Editing a nanobody against the translesion error-prone DNA polymerase V autoproteolytic subunit

The target is the translesion error-prone DNA polymerase V autoproteolytic subunit from Pseudomonadota.

Target sequence: MLARHIPDPPTLIGPIGVFTARSLPMLAMRAACGFPSPAEDFFREDDRLDLNEKLIANPPATFFAWADCGGSMVDYGIHDGDLLIVDRSINPRPGHTVLVLWEGGYTVKRLAVHANRFILLASKGHPAIVVPDDIELDVWGVVRSNVHFHV

Starting nanobody, numbered sequentially along the chain: QVQLVESGGGLVQTGGSLRLSCAASGRTDSINAMGWFRQAPGKEREFVSSINLITGKTFYANSVKGRFTISRDNAKNTVYLQMNSLKAEDTAVYYCAASRRLTINLRPPEGYDYWGQGTQVTVSS

Structure prediction before any mutation:
Amino acid sequence: MLARHIPDPPTLIGPIGVFTARSLPMLAMRAACGFPSPAEDFFREDDRLDLNEKLIANPPATFFAWADCGGSMVDYGIHDGDLLIVDRSINPRPGHTVLVLWEGGYTVKRLAVHANRFILLASKGHPAIVVPDDIELDVWGVVRSNVHFHV
Amino acid sequence: QVQLVESGGGLVQTGGSLRLSCAASGRTDSINAMGWFRQAPGKEREFVSSINLITGKTFYANSVKGRFTISRDNAKNTVYLQMNSLKAEDTAVYYCAASRRLTINLRPPEGYDYWGQGTQVTVSS
């Protein structure tokens, strides 16, 4: 097998040695969809957010990748062009979205169990994969979160 | 690391029963399967039974099917092997093993990452 002929993984933006903390204000209120909320003082010094702390639970095991799923994961909130935050230290469990090697290619699926078998789920219109009992499921990492860009 | 400690071995007459226990400790959230293997003197270690910790599915070697039952207690991170209708050929050291692999039916010993020290089962006529 020529393992290095090598499926096109999402472009990995690996951790570097230095994270610069960016402590930014967080809104103290929840935004209501459908009607406006009254203006108040939204900011206090202790209501702050650092995205590295929020999004990266285990920096040495965390990798970033661009989603290019062809719409196959939209029911799970992942769209093409999203930034995926993938954690290789998380032991995969049912309910996780995983970056998995399947039939020579990396793909993003939802891991599930049905009838005592592993199932890899995708969105409507994409068939689920039933994993045979004797096959090792090769999960590269768990997609912990994703960032969808609207602008 | 995961540590595995077996107990419950001993001497029993043919036709009798024993219950083996295997307690797992340490980073038990990293293991996905547990199983039992046995090794008689002069023989290779052989698969006896396994349980997948994610799905609950169980598997047995043909030689023990119908006589042995594997089960688990999630609250105590413990698996059990109930051995009924014991035969002289069941005499062996029984080893508990655990695996990090995502394989439901994991039989080869090479697929198991952690091993206990073993407990002797002796079946006398």

All structures and binding effects here are model predictions, so experiments might show something different.

Thr55Val with Ile104Leu yielded a binder predicted to grip the target more firmly than the starting design. In CDR2, Val55 lay against target Val113, Asn116 and Phe118 as threonine had, and trading a hydroxyl for a methyl plausibly suited this largely nonpolar patch. In CDR3, Leu104 kept the contact with target Phe118 and the backbone hydrogen bond to Asp133 but left Arg117. Binder Leu102 lost its backbone bond to target Leu137. Both edits were carried forward, making this variant the reference, the best design so far.

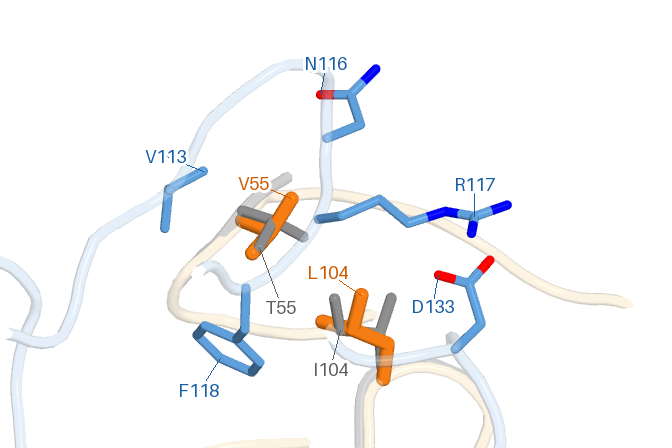
Thr55Val and Ile104Leu beside target Val113, Asn116, Arg117, Phe118 and Asp133, with old side chains gray, new ones orange and target residues blue. Dashes in these pictures mark polar contacts in a single prediction; a bond that most other predictions lack is treated as absent in the text.

Following Ser30Ile and Leu104Ile, predicted binding was essentially unaltered. Residue 30, in CDR1, only grazed target Asn91 either way, while Ile104 regained Arg117. Leucine and isoleucine seemed about equally acceptable at 104, which hints that Val55 drove the earlier gain. The reference stayed.

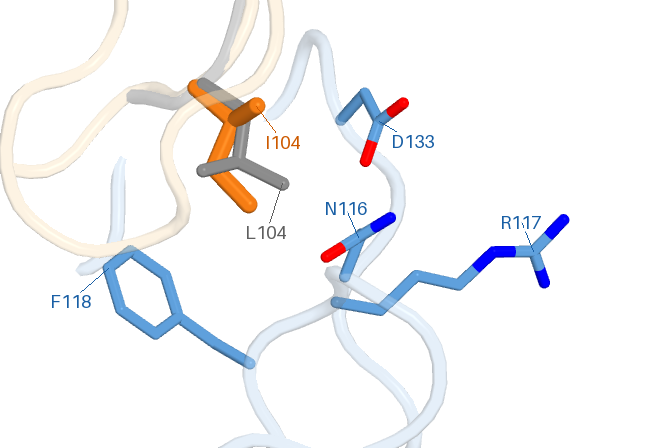
Leu104Ile near target Asn116, Arg117, Phe118 and Asp133.

Model output for Asn32Asp with Leu104Ala: greatly impaired binding. In CDR1, Asp32 exchanged hydrogen bonds to target Asn91 and Arg93 for a salt bridge with Arg93. Ala104 still held target Asp133 but could not reach Phe118. Uncovering that aromatic ring may have cost more than a salt bridge could repay, and neither edit was kept.

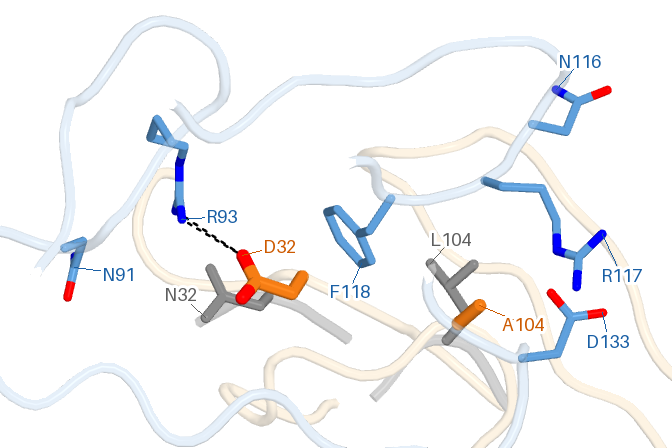
Asn32Asp and Leu104Ala with target Asn91, Arg93, Asn116, Arg117, Phe118 and Asp133.

Val55Leu with Leu102Tyr gave a binder expected to hold the target far less firmly than the reference, and no reliable pose emerged. Leu102 had nestled among target Pro92, Phe118, Leu137 and Val139, and Val55 also touched Phe118. Either larger side chain could have crowded this hydrophobic surface. Both were discarded.

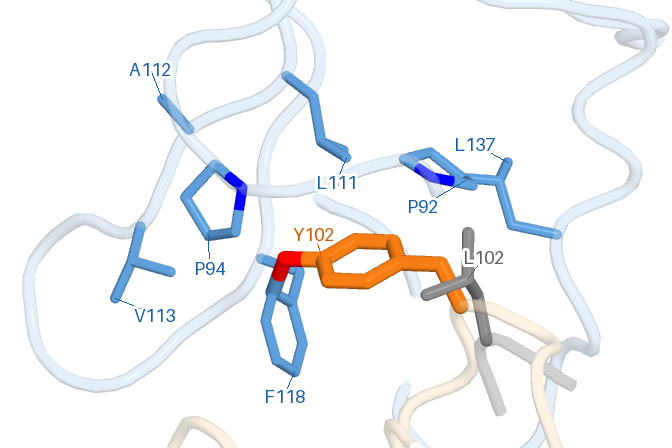
Leu102Tyr among target Pro92, Pro94, Leu111, Val113, Phe118 and Leu137.

After Thr103Tyr and Asn105His, computed binding was sharply reduced, and the nanobody could not be placed with confidence. In the reference, these CDR3 residues ran along a target loop, Thr103 touching Asp134 and Asn105 bonding backbone to backbone with Asp133. Rings may fit poorly along this close approach, so the reference was unchanged.

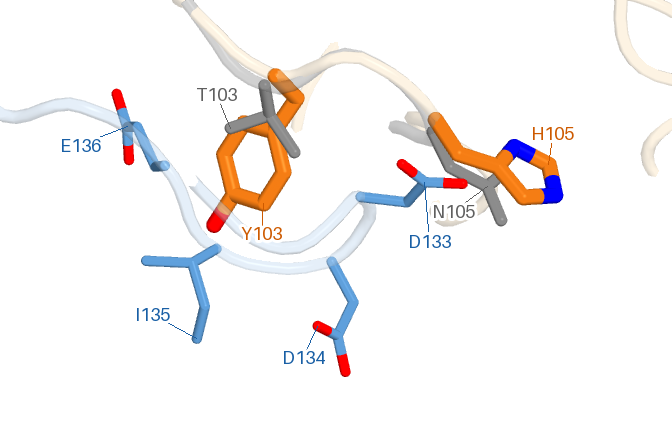
Thr103Tyr and Asn105His along target Asp133, Asp134, Ile135 and Glu136.

For Ser30Ala with Phe59Ser, the model indicated much weaker binding. Residue 30 still skimmed target Asn91, and CDR2 residue 59 lost only a faint touch on target Asp133. Binder Leu102 and Leu104 even gained contacts, so the interface does not explain the drop. The pair was dropped.

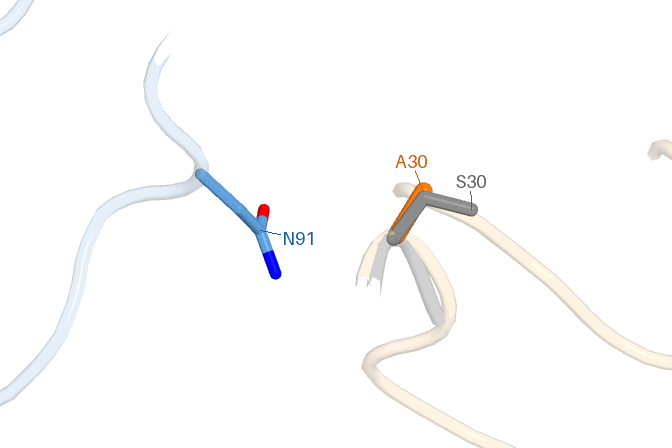
Ser30Ala beside target Asn91.

Ser30Gln with Arg101Tyr produced a binder predicted to grip far more loosely, with no dependable pose. Ser30 had been marginal, but Arg101 in CDR3 had rested on target Glu136 and formed a salt bridge with it. Neutral tyrosine cannot replace that charge pairing, making it the likelier cause. Neither edit was retained.

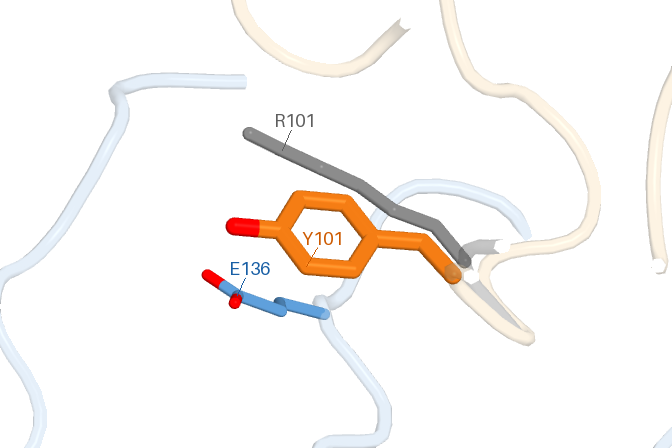
Arg101Tyr beside target Glu136.

Following Asn32Tyr and Lys57Arg, modelled binding was enhanced. Tyr32 kept the hydrogen bond to target Arg93 and gave up the one to Asn91, while leaning on Pro92 and bonding to its backbone. In CDR2, Arg57 preserved lysine's salt bridge with target Asp133, still near the like charge of Arg117. It also lay against target Asn116 and bonded to its backbone, as arginine's broad, donor-rich tip allows. Elsewhere, binder Asp29 gained a hydrogen bond to target Asn91, and binder Leu102 recovered its bond to Leu137 but left Val139. Either edit may have helped, and both entered the new reference.

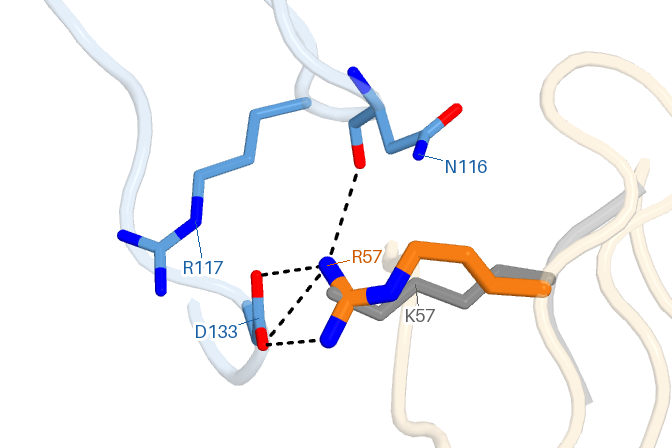
Lys57Arg with target Asn116, Arg117 and Asp133.

Model output for Asn52Asp with Leu104Gly: severely impaired binding, without a trustworthy pose. Asn52 in CDR2 had only brushed target Phe118, whereas Leu104 had covered it and Arg117. Glycine removes that cover and loosens the backbone, and aspartate brings charge near a nonpolar ring. Either could have hurt, and the reference stood.

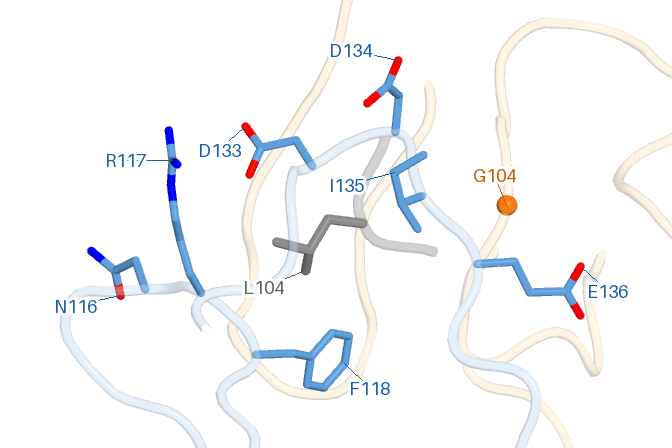
Leu104Gly laid onto the earlier design's pose, with target Asn116 to Phe118 and Asp133 to Glu136.

Tyr32Arg with Arg101His yielded a binder expected to grip much less firmly, and its placement was uncertain. Arginine at 32 would bring a positive charge toward target Arg93, while the shorter, mostly neutral histidine would probably forfeit the salt bridge to target Glu136. Both edits were set aside.

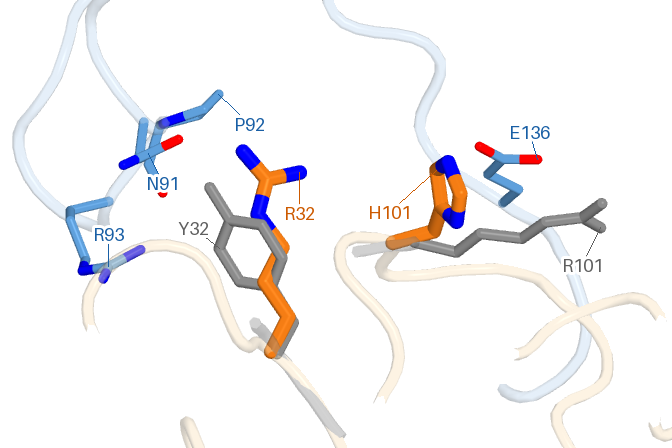
Tyr32Arg and Arg101His laid onto the earlier design's pose, with target Asn91, Pro92, Arg93 and Glu136.

With Ile54Tyr and Asn105His, predicted binding fell steeply. In CDR2, Tyr54 kept isoleucine's contacts with target Arg93, Pro94 and Phe118 and added a hydrogen bond to Arg93, but binder Tyr32 lost its own bond to that residue. His105 retained the backbone bond to target Asp133 but no longer packed against it. Binder Thr103 gained backbone partners in target Asp133 and Ile135 while leaving Asp134. New hydrogen bonds thus did not guarantee a better prediction, and the variant was dropped.

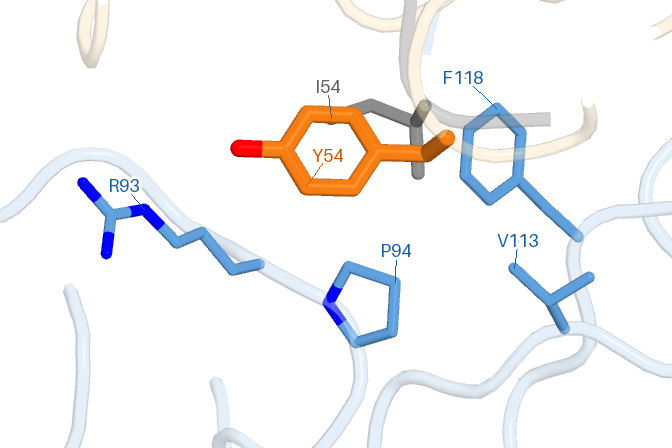
Ile54Tyr among target Arg93, Pro94, Val113 and Phe118.

For Ser30Arg with Arg57Ile, the model returned impaired binding. Residue 30 remained at the fringe of target Asn91. Ile57 still touched target Asn116 but lost both the bond to its backbone and the Asp133 salt bridge. Those losses apparently outweighed any relief from repulsion by target Arg117, and the reference stayed.

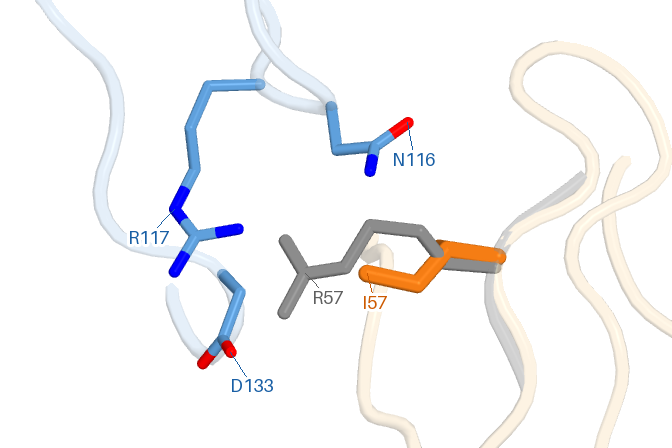
Arg57Ile with target Asn116, Arg117 and Asp133.

Thr103Val with Leu104Met gave a binder predicted to hold the target more firmly. Where threonine had touched only target Asp134, the similarly shaped valine also lay against Ile135 and Glu136. Even an acidic loop offers carbon atoms for such packing. Flexible, nonpolar Met104 preserved leucine's contacts with target Arg117, Phe118 and Asp133. The edits' shares could not be separated, and together they formed the new reference.

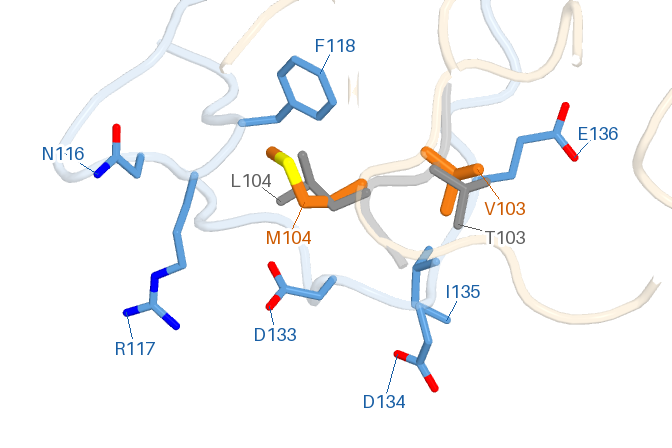
Thr103Val and Leu104Met with target Asn116 to Phe118 and Asp133 to Glu136.

Following Arg57Asn and Val103Arg, computed binding was greatly reduced. Asn57 kept only its packing on target Asn116, losing the hydrogen bond and the Asp133 salt bridge. Arg103 retained valine's contacts and bonded to the backbone of target Asp134, but formed no salt bridge despite its acidic surroundings. Binder Met104 also lost its backbone bond to target Asp133, suggesting a disturbed loop pairing. Neither edit was kept.

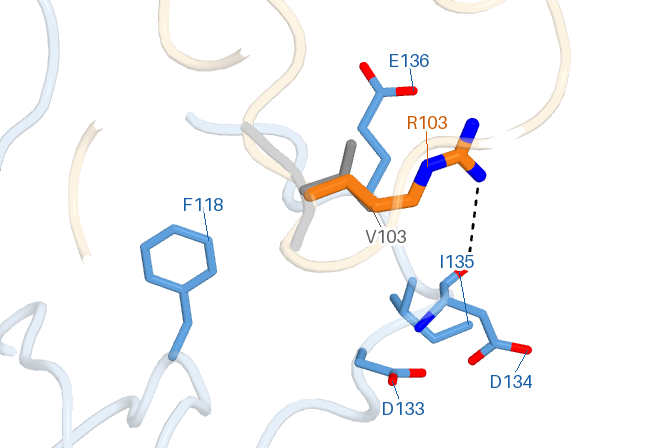
Val103Arg with target Phe118 and Asp133 to Glu136.

Model output for Tyr32Asn with Met104Thr: weaker binding. Asn32 still bonded to target Arg93 but abandoned Pro92. Thr104 held target Asp133 yet fell short of Arg117 and Phe118. Both smaller side chains gave up packing, a plausible reason for the decline, and the reference remained.

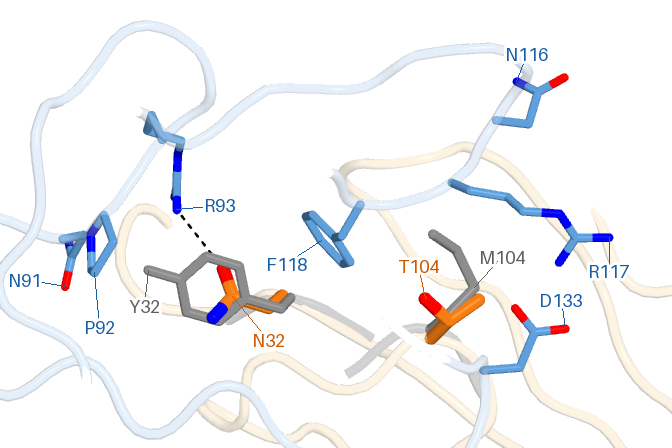
Tyr32Asn and Met104Thr with target Asn91 to Arg93, Asn116 to Phe118 and Asp133.

Ser30Asn with Arg57Tyr yielded a binder expected to grip far less firmly. Residue 30 again hardly met target Asn91. Tyr57 rested on target Val113 and Asn116 but lacked arginine's hydrogen bond and salt bridge, and binder Ile54 and Val55 both came off target Phe118. The ring may have displaced CDR2, and the pair was discarded.

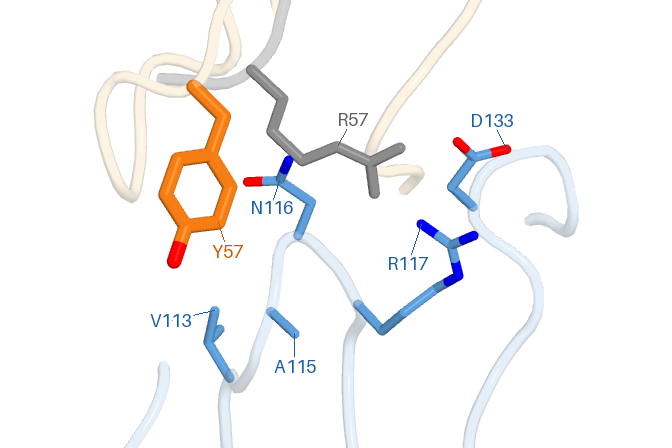
Arg57Tyr with target Val113, Ala115, Asn116, Arg117 and Asp133.

After Val103Ile and Met104Lys, predicted binding was much reduced, with no convincing pose. Isoleucine only modestly enlarged the side chain facing target Asp134 to Glu136. Lysine seems the likelier cause, since it would put a positive charge where methionine had met target Phe118 and Arg117. Neither edit was adopted.

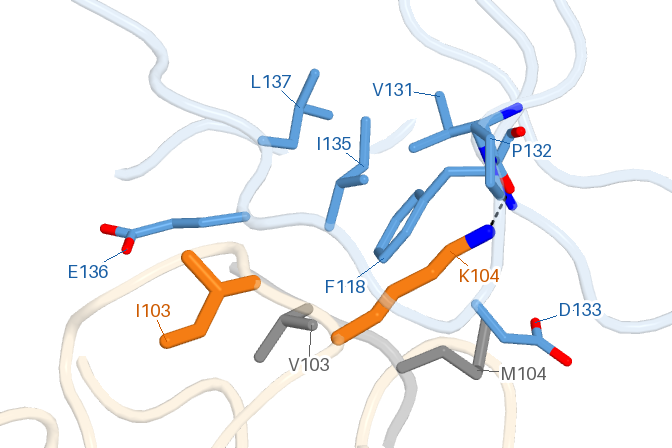
Val103Ile and Met104Lys with target Phe118, Val131, Pro132, Asp133, Ile135, Glu136 and Leu137.

The best design overall carried Asn32Tyr, Thr55Val, Lys57Arg, Thr103Val and Ile104Met. It was predicted to bind far better than the starting nanobody, with a confidently modelled interface.

Final sequence: QVQLVESGGGLVQTGGSLRLSCAASGRTDSIYAMGWFRQAPGKEREFVSSINLIVGRTFYANSVKGRFTISRDNAKNTVYLQMNSLKAEDTAVYYCAASRRLVMNLRPPEGYDYWGQGTQVTVSS

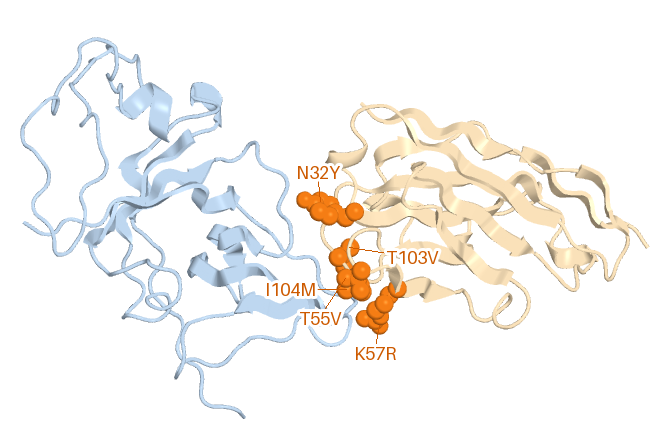
The whole final complex, with the target pale blue, the binder pale orange and side chains that differ from the start as orange spheres.

The predictions favor medium-sized nonpolar side chains around target Phe118: binder Ile54, Val55, Leu102 and methionine, leucine or isoleucine at 104. They favor CDR3 backbone bonds from residues 102, 104 and 105 to target Leu137 and Asp133, with a compact valine at 103 and asparagine at 105. Around this core, they favor binder Arg57 and Arg101 paired with target Asp133 and Glu136, and binder Asp29 and Tyr32 engaging target Asn91 to Arg93. Binder position 30 showed little to offer.

Because the edits came in pairs, the cautions are inferences. The predictions argue against small, polar or charged residues at binder position 104, against losing the positive charge at 57 or 101, and against adding rings at 54, 102, 103 or 105.